# Nanobody substitutions against a Eubacteriales nucleotidyltransferase domain-containing protein

The target was a nucleotidyltransferase domain-containing protein from Eubacteriales: MNVNSFNKEIDYIKKQLIEKFNPKEIILFGSVAKGIFREDSDIDLCIIKDTMNKRELLTNIYVNIESNIPFDLVLYTNEEWNNCINDKSSFAYSIINTGVKIYG

The starting binder was this nanobody, numbered sequentially along its chain: EVQLVESGGGLVQPGGSLRLSCAASGFTFSSYEMSWVRQAPGKGLEWIGEIDSGGSTHYNPSLKSLVTISRDNSKNTLYLQMNSLRAEDTATYYCAKPLDPGMAVISRHFKAGYWGQGTTVTVSS

Folding the sequences together gives this model.
């Protein structure tokens, strides 16, 4: 895998997410966001979207989004995200400060 | 230190019932949604359901008729009631706490958040 393969796949996932689920925000995080591309690297995506059932939404995204590279998802509602991003000990703080916003 | 300790597993006959408990400590239990997840031998992780801080529950549709999740915030304890158990319900059952309040995760390779060591349920005649 090279940089172009990862970038192409990220764009493909992003396009599907926007079209099928209309998230408020998508943030790429983890090793790929830091520019570290290994053959066994996963694409790590943080989705901000309001929902009444977070697990149902995550499962629907995972089943309906096509990708040639494995991807992992974390999900926050807008209120949950905003409550966490100012706490330096939170995972959300790590995502917003080390990740790359790719939509929203 | 966050700790989650599952208990109540064991051997049960088909058609039987079992109540699992998860004792939580090291965090403000009442502020977090909590989940139950299971893993059958040689299989992947299967999400069972969740309960939010206010007591509202959501379940895996394939398991909804078999399970009930509850919590007692005064005892820092999460519960899973299982009824009409079948051999396919044989698994290790875990309770889980997200890293952040409300965060939900789907991952093939890592357990994001805190998980207990699990309690094993065997359904066999």
């Amino acid at each position: 895998m090279n940089v172009n393969s990862f970038n192409k796949e990220i764009d493909y996932i992003k396009k599907q997410l926007i079209e099928k689920f209309n998230p408020k925000e998508i943030i790429l995080f983890g090793s790929v966001a830091k520019g570290i591309f290994r053959e066994d690297s996963d694409i790590d995506l943080c989705i901000i979207k309001d929902t009444m059932n977070k697990r149902e939404l995550l499962t629907n995204i995972y089943v309906n989004i096509e990708s040639n590279i494995p991807f992992d998802l974390v999900l926050y509602t807008n209120e949950e995200w905003n409550n966490c991003i100012n706490d330096k000990s939170s995972f959300a703080y790590s995502i917003i400060n080390t990740g790359v916003k790719i939509y929203g | 230190e966050v700790q989650l300790v599952e208990s109540g597993g064991g051997l049960v006959q088909p058609g039987g019932s079992l109540r699992l408990s998860c004792a939580a400590s090291g965090f403000t239990f009442s502020s977090y949604e909590m989940s139950w997840v299971r893993q059958a031998p040689g299989k992947g992780l299967e999400w069972i359901g969740e309960i939010d801080s206010g007591g509202s529950t959501h379940y895996n549709p394939s398991l909804k008729s078999l399970v009930t999740i509850s919590r007692d915030n005064s005892k820092n304890t999460l519960y899973l009631q299982m009824n009409s158990l079948r051999a396919e319900d044989t698994a290790t059952y875990y309770c889980a706490k997200p890293l952040d309040p409300g965060m939900a995760v789907i991952s093939r390779h890592f357990k994001a958040g805190y998980w207990g060591q699990g309690t094993t349920v065997t359904v066999s005649s």

Every structure and binding outcome here was predicted by computation, and none was measured.

1. For the first mutant, Ala112Phe, predicted affinity went sharply up from the starting design. Alanine at this position in CDR3, the binder's third recognition loop, had made no lasting contact. Phenylalanine lay against the target's Phe29, Asp44, Asp72, Val74 and Phe91, so its ring probably covered a partly hydrophobic patch that a methyl group could not reach. The binder's Lys111 also gained salt bridges to target Asp42 and Asp44. This mutant became the running best.

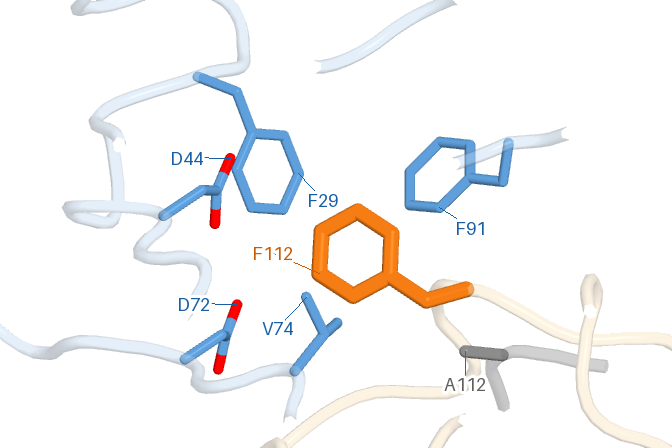
Ala112Phe, with the old side chain in gray, the new one in orange, and target Phe29, Asp44, Asp72, Val74 and Phe91 in blue. Here and below, any dashes link polar atoms that lie close in one sampled model; some don't hold up in repeat predictions, and the text doesn't count them.

2. Between the running best and Glu50Arg/His58Asp/Pro98Ala, the better predicted binder was the running best. In CDR2, Glu50 had formed a salt bridge with target Arg55, and arginine put a like charge there instead. Binder position 58 only grazed the target before and after, and position 98 had no stable contact. The framework's Trp47 also lost its packing against target Arg55. Charge repulsion was a plausible cause, although no substitution was tested alone.

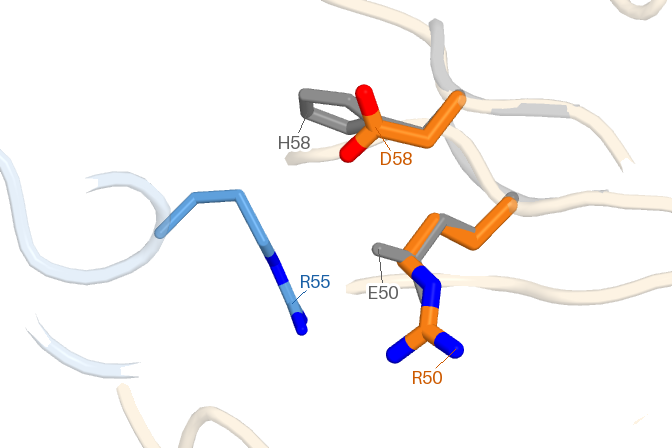
Glu50Arg/His58Asp near target Arg55, with the old binder laid onto the new pose.

3. The Phe112Arg mutant was expected to bind far less strongly than the running best. Arginine still touched target Phe29 and Phe91 and made a salt bridge with Asp44, but it gave up Val74 and Asp72. The binder's Ile106 and Ser107 also lost hydrogen bonds to the target. A complementary charge was apparently a poor exchange for an aromatic ring.

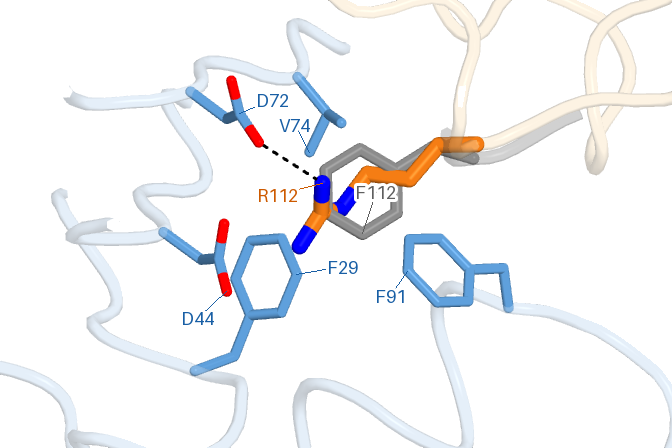
Phe112Arg among target Phe29, Asp44, Asp72, Val74 and Phe91.

4. With Arg108Lys, in CDR3, predicted affinity stayed about level. Arginine had made a salt bridge with target Asp42, rested against Pro70 and used its backbone to hydrogen-bond to Asp72. Lysine merely brushed target Asp72. The contacts did not explain why those losses cost so little, and the running best kept its arginine.

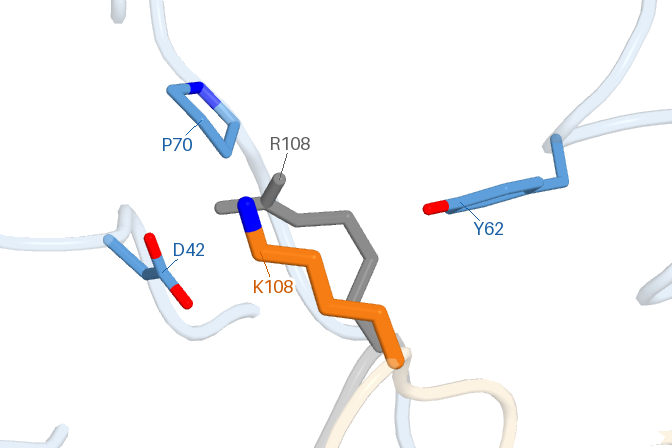
Arg108Lys with target Asp42, Tyr62 and Pro70.

5. Set against Gly102Tyr/Met103Trp/Phe112Tyr, the running best was by far the better predicted binder. In its CDR3, the Gly102 backbone hydrogen-bonded to target Lys54, Met103 lay against target Val74, Tyr76 and Phe91, and Phe112 covered the patch around target Phe29. The mutant could not be placed reliably on the target. All three side chains had grown, which suggested crowding, but this mutant could not show where.

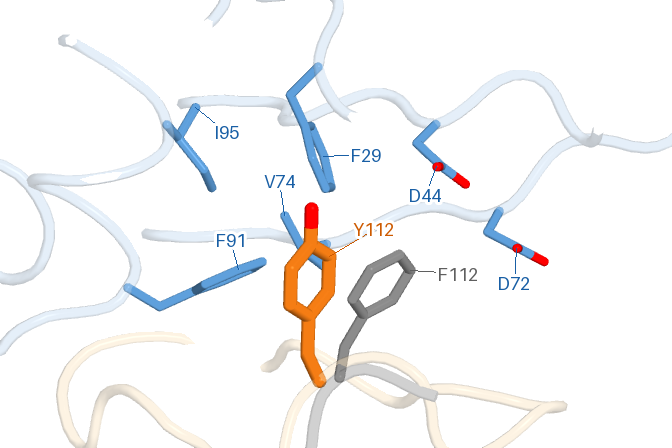
Phe112Tyr, laid onto the earlier design's pose, with target Phe29, Asp44, Asp72, Val74, Phe91 and Ile95.

6. Leu99Phe was predicted to bind about as strongly as the running best. Either side chain at this CDR3 position leaned on target Phe91, and the binder's His58 picked up a contact with target Arg55. The ring seemed to offer little that leucine did not already supply, so Leu99 stayed.

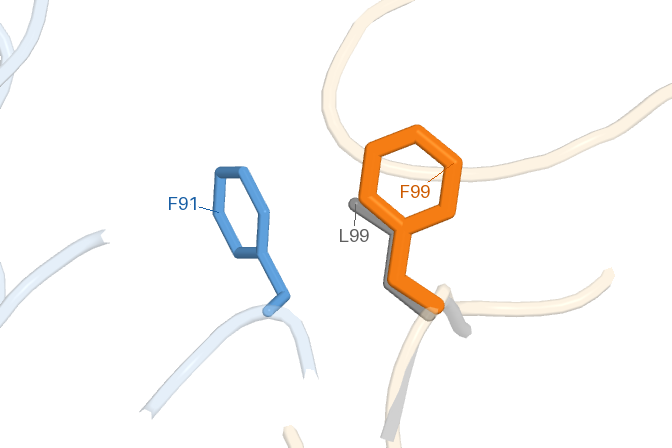
Leu99Phe beside target Phe91.

7. For Met103Trp alone, computed affinity fell steeply. Methionine had fitted against target Val74, Tyr76 and Phe91, whereas tryptophan left no dependable bound arrangement. A slim, flexible chain could probably settle where a rigid double ring could not. This substitution may have been enough to account for mutant 5, though that did not clear the other two.

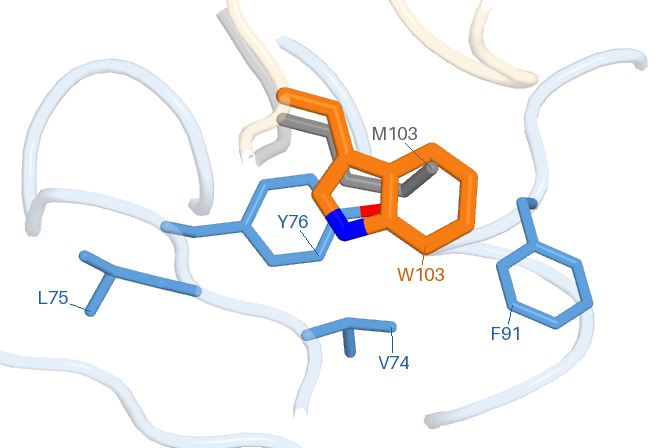
Met103Trp with target Val74, Leu75, Tyr76 and Phe91.

8. Between Leu99Tyr/Met103Gly/Ala104Gly and the running best, the prediction heavily favored the running best. Tyr99 still met target Phe91, but both glycines only skimmed the surface. Gone were the packing of binder Met103 and the backbone hydrogen bond between binder Ala104 and target Leu75. New contacts farther along the loop did not compensate. Lost hydrophobic surface and a floppier backbone may both have contributed.

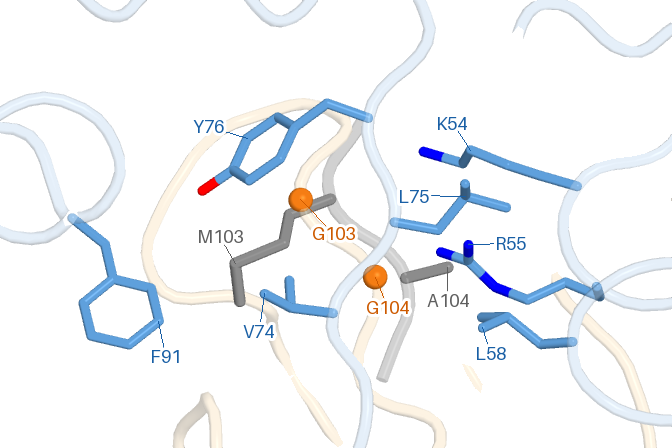
Met103Gly/Ala104Gly with target Lys54, Arg55, Leu58, Val74, Leu75, Tyr76 and Phe91.

9. The Leu99Lys mutant was expected to bind less strongly than the running best. Lysine kept the contact with target Phe91, and the binder even added packing elsewhere, so the contacts gave no clear reason. Since leucine and phenylalanine had fared alike, one inference was that a charged group was unwelcome beside the target's ring.

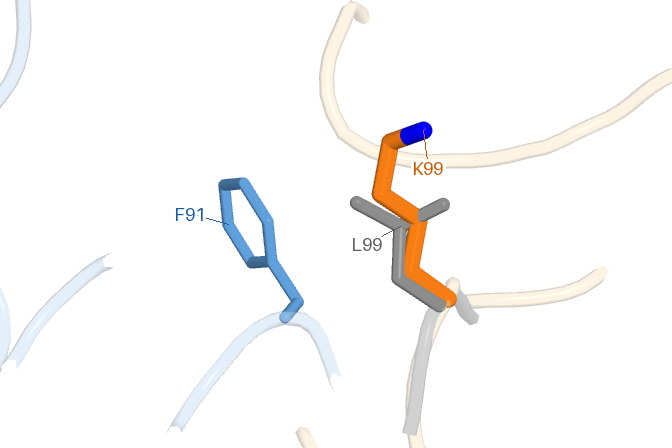
Leu99Lys beside target Phe91.

10. With Ala104Val, predicted affinity went up. Alanine, in CDR3, had contributed a backbone-to-backbone hydrogen bond with target Leu75. Valine preserved it and reached Lys54, Arg55 and Leu58 on a target helix, while binder Ile106 traded packing against target Leu73 for Thr59. The extra methyl groups probably filled unused space, since even lysine and arginine offer nonpolar stems to pack against. This mutant became the running best.

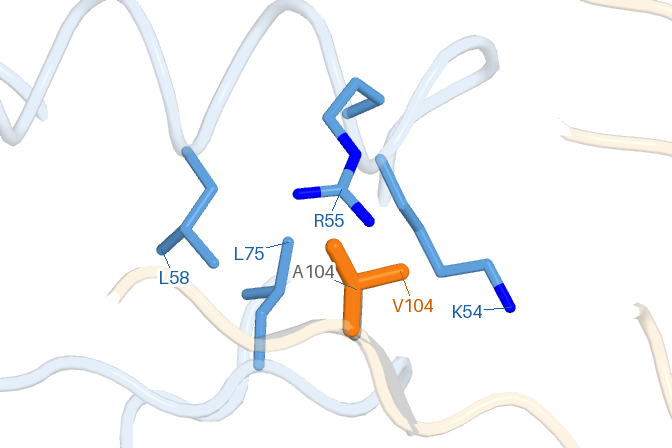
Ala104Val with target Lys54, Arg55, Leu58 and Leu75.

11. Of the running best and Val104Tyr/Val105Thr/His109Asn, the better predicted binder was the mutant. Tyr104 kept valine's contacts and added a hydrogen bond to target Arg55. Binder Val105 had touched target Val74 and bonded through its backbone to Arg55, whereas threonine hydrogen-bonded to the backbone of target Leu73. Binder position 109 remained at the fringe. The new polar contacts may have outweighed the loss of the binder's Glu50 salt bridge and of hydrogen bonds from its Ile106 and Ser107. No single substitution could be credited, and all three were carried into the running best.

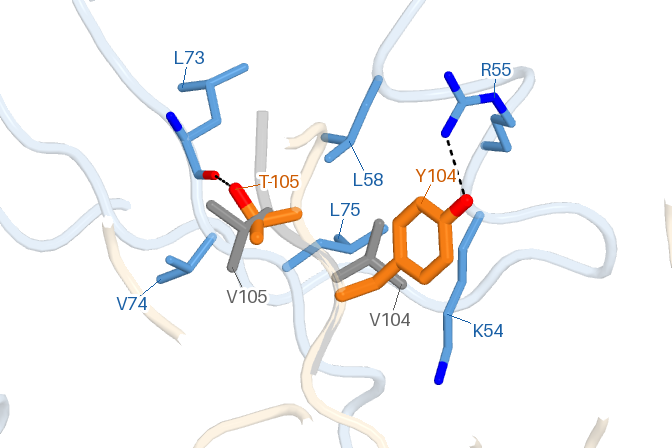
Val104Tyr/Val105Thr with target Lys54, Arg55, Leu58, Leu73, Val74 and Leu75.

12. Gly102Ser/Met103Leu/Arg108Phe was predicted to bind far less strongly than this new running best. Beforehand, Gly102 had bonded to target Lys54, Met103 had nestled against target Val74, Tyr76 and Phe91, and Arg108 had come to rest on target Tyr62. The mutant yielded no trustworthy complex. Serine may have restricted the loop, or branched leucine may have fitted poorly, but the three effects could not be separated.

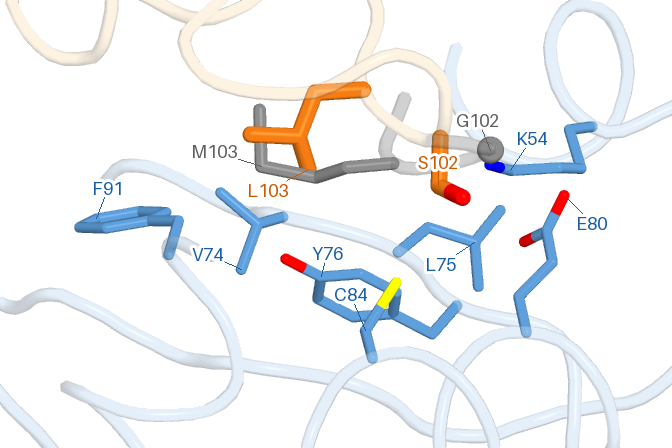
Gly102Ser/Met103Leu with target Lys54, Val74, Leu75, Tyr76, Glu80, Cys84 and Phe91.

13. For Ile106Pro, modelled affinity dropped far below that of the running best. This CDR3 isoleucine had pressed against the target's helical Leu58, Thr59 and Tyr62, and proline held no persistent contact. Lost hydrophobic packing was the likely cause, perhaps compounded by the constraint that proline's ring puts on the backbone.

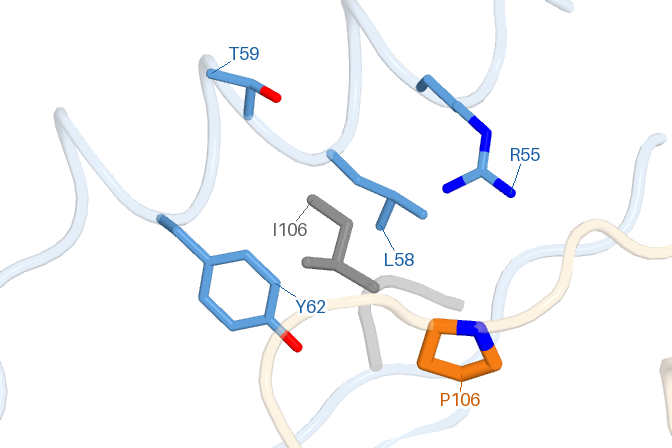
Ile106Pro with target Arg55, Leu58, Thr59 and Tyr62.

14. Between the running best and Phe112Tyr, neither was clearly the better predicted binder. Tyrosine retained the packing against target Phe29, Asp44, Val74 and Phe91, dropped Asp72 and added a hydrogen bond to Asp44. The shared ring therefore seemed to matter more than the hydroxyl, and this substitution looked an unlikely cause of the decline in mutant 5. Phe112 was kept.

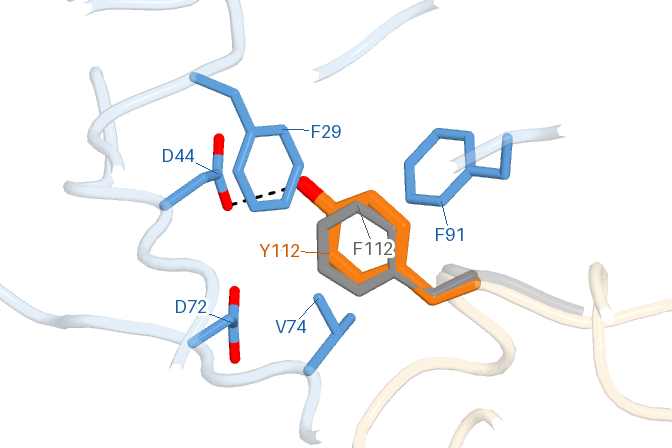
Phe112Tyr among target Phe29, Asp44, Asp72, Val74 and Phe91.

15. The Asp100Val mutant was expected to bind much less strongly than the running best. This CDR3 aspartate had hydrogen-bonded to target Tyr76 and to the backbone of Phe91 and Ala92, while also lying against Cys84 and Ser90. With valine, no convincing binding mode emerged. A carboxylate is well suited to accepting hydrogen bonds from backbone amides and a hydroxyl, so a nonpolar replacement probably removed an anchor.

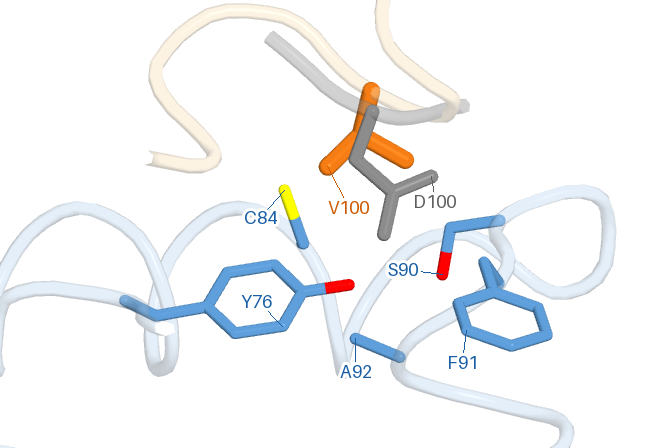
Asp100Val, laid onto the earlier design's pose, with target Tyr76, Cys84, Ser90, Phe91 and Ala92.

16. With Asp100Leu/Tyr104Met/Ile106Val, predicted affinity went sharply down. In the running best, Asp100 supplied its hydrogen bonds, while Tyr104 and Ile106 covered the target helix around Leu58. The mutant's placement was too uncertain to describe new contacts. Given mutant 15, losing the aspartate could have been sufficient, which left the effects of the other two substitutions unknown.

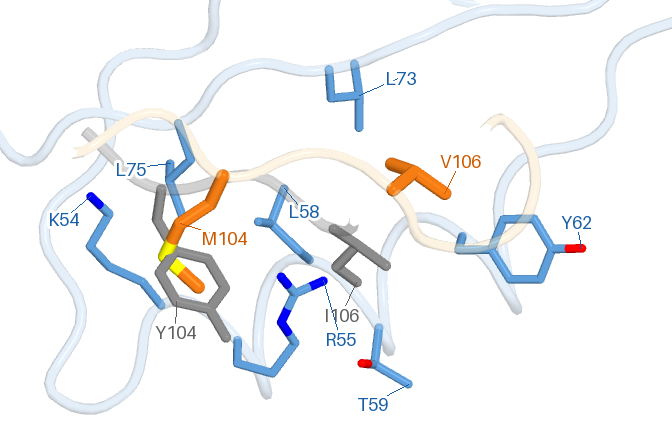
Tyr104Met/Ile106Val with target Lys54, Arg55, Leu58, Thr59, Tyr62, Leu73 and Leu75.

The best design overall was mutant 11, which differed from the start by Ala104Tyr/Val105Thr/His109Asn/Ala112Phe. Its interface was modelled with confidence, and its predicted binding was far better than that of the starting design.

Its sequence was: EVQLVESGGGLVQPGGSLRLSCAASGFTFSSYEMSWVRQAPGKGLEWIGEIDSGGSTHYNPSLKSLVTISRDNSKNTLYLQMNSLRAEDTATYYCAKPLDPGMYTISRNFKFGYWGQGTTVTVSS

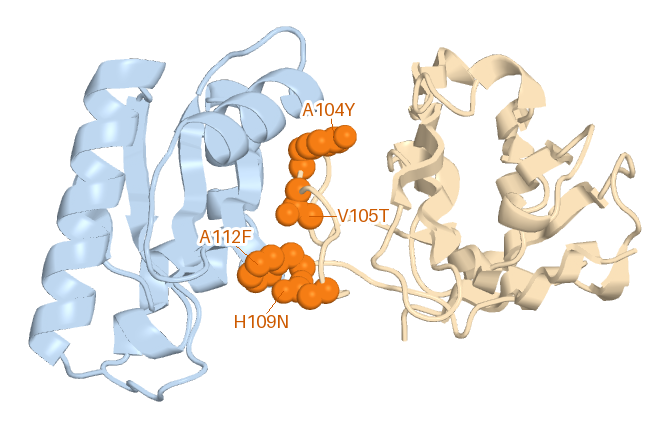
The whole final complex, with the target in pale blue, the binder in pale orange, and the side chains that differ from the start as orange spheres.

The predictions favored a binder whose interface was carried mainly by CDR3. They called for aspartate at binder position 100, to bond with target Tyr76 and the backbone of Phe91 and Ala92, and flexible methionine at 103, against target Val74, Tyr76 and Phe91. They also favored hydrophobic isoleucine at 106, against the target helix, and an aromatic ring at 112, either phenylalanine or tyrosine.

At binder position 104, they favored a side chain large enough to reach target Lys54, Arg55 and Leu58 while the backbone stayed paired with Leu75. Valine helped alone, and tyrosine did well in company with Thr105 and Asn109. Binder position 99 accepted leucine or phenylalanine. In the final model, the binder's Lys111 faced target Asp42, Asp44 and Asp72, although it was never varied, and its Gly102 was changed only in combinations.

The predictions argued against tryptophan at binder position 103, proline at 106, a nonpolar residue at 100, and a positive charge at 99 or 112. More tentatively, because the substitutions came in groups, they also disfavored glycines at 103 and 104 and an arginine at 50 facing the target's Arg55.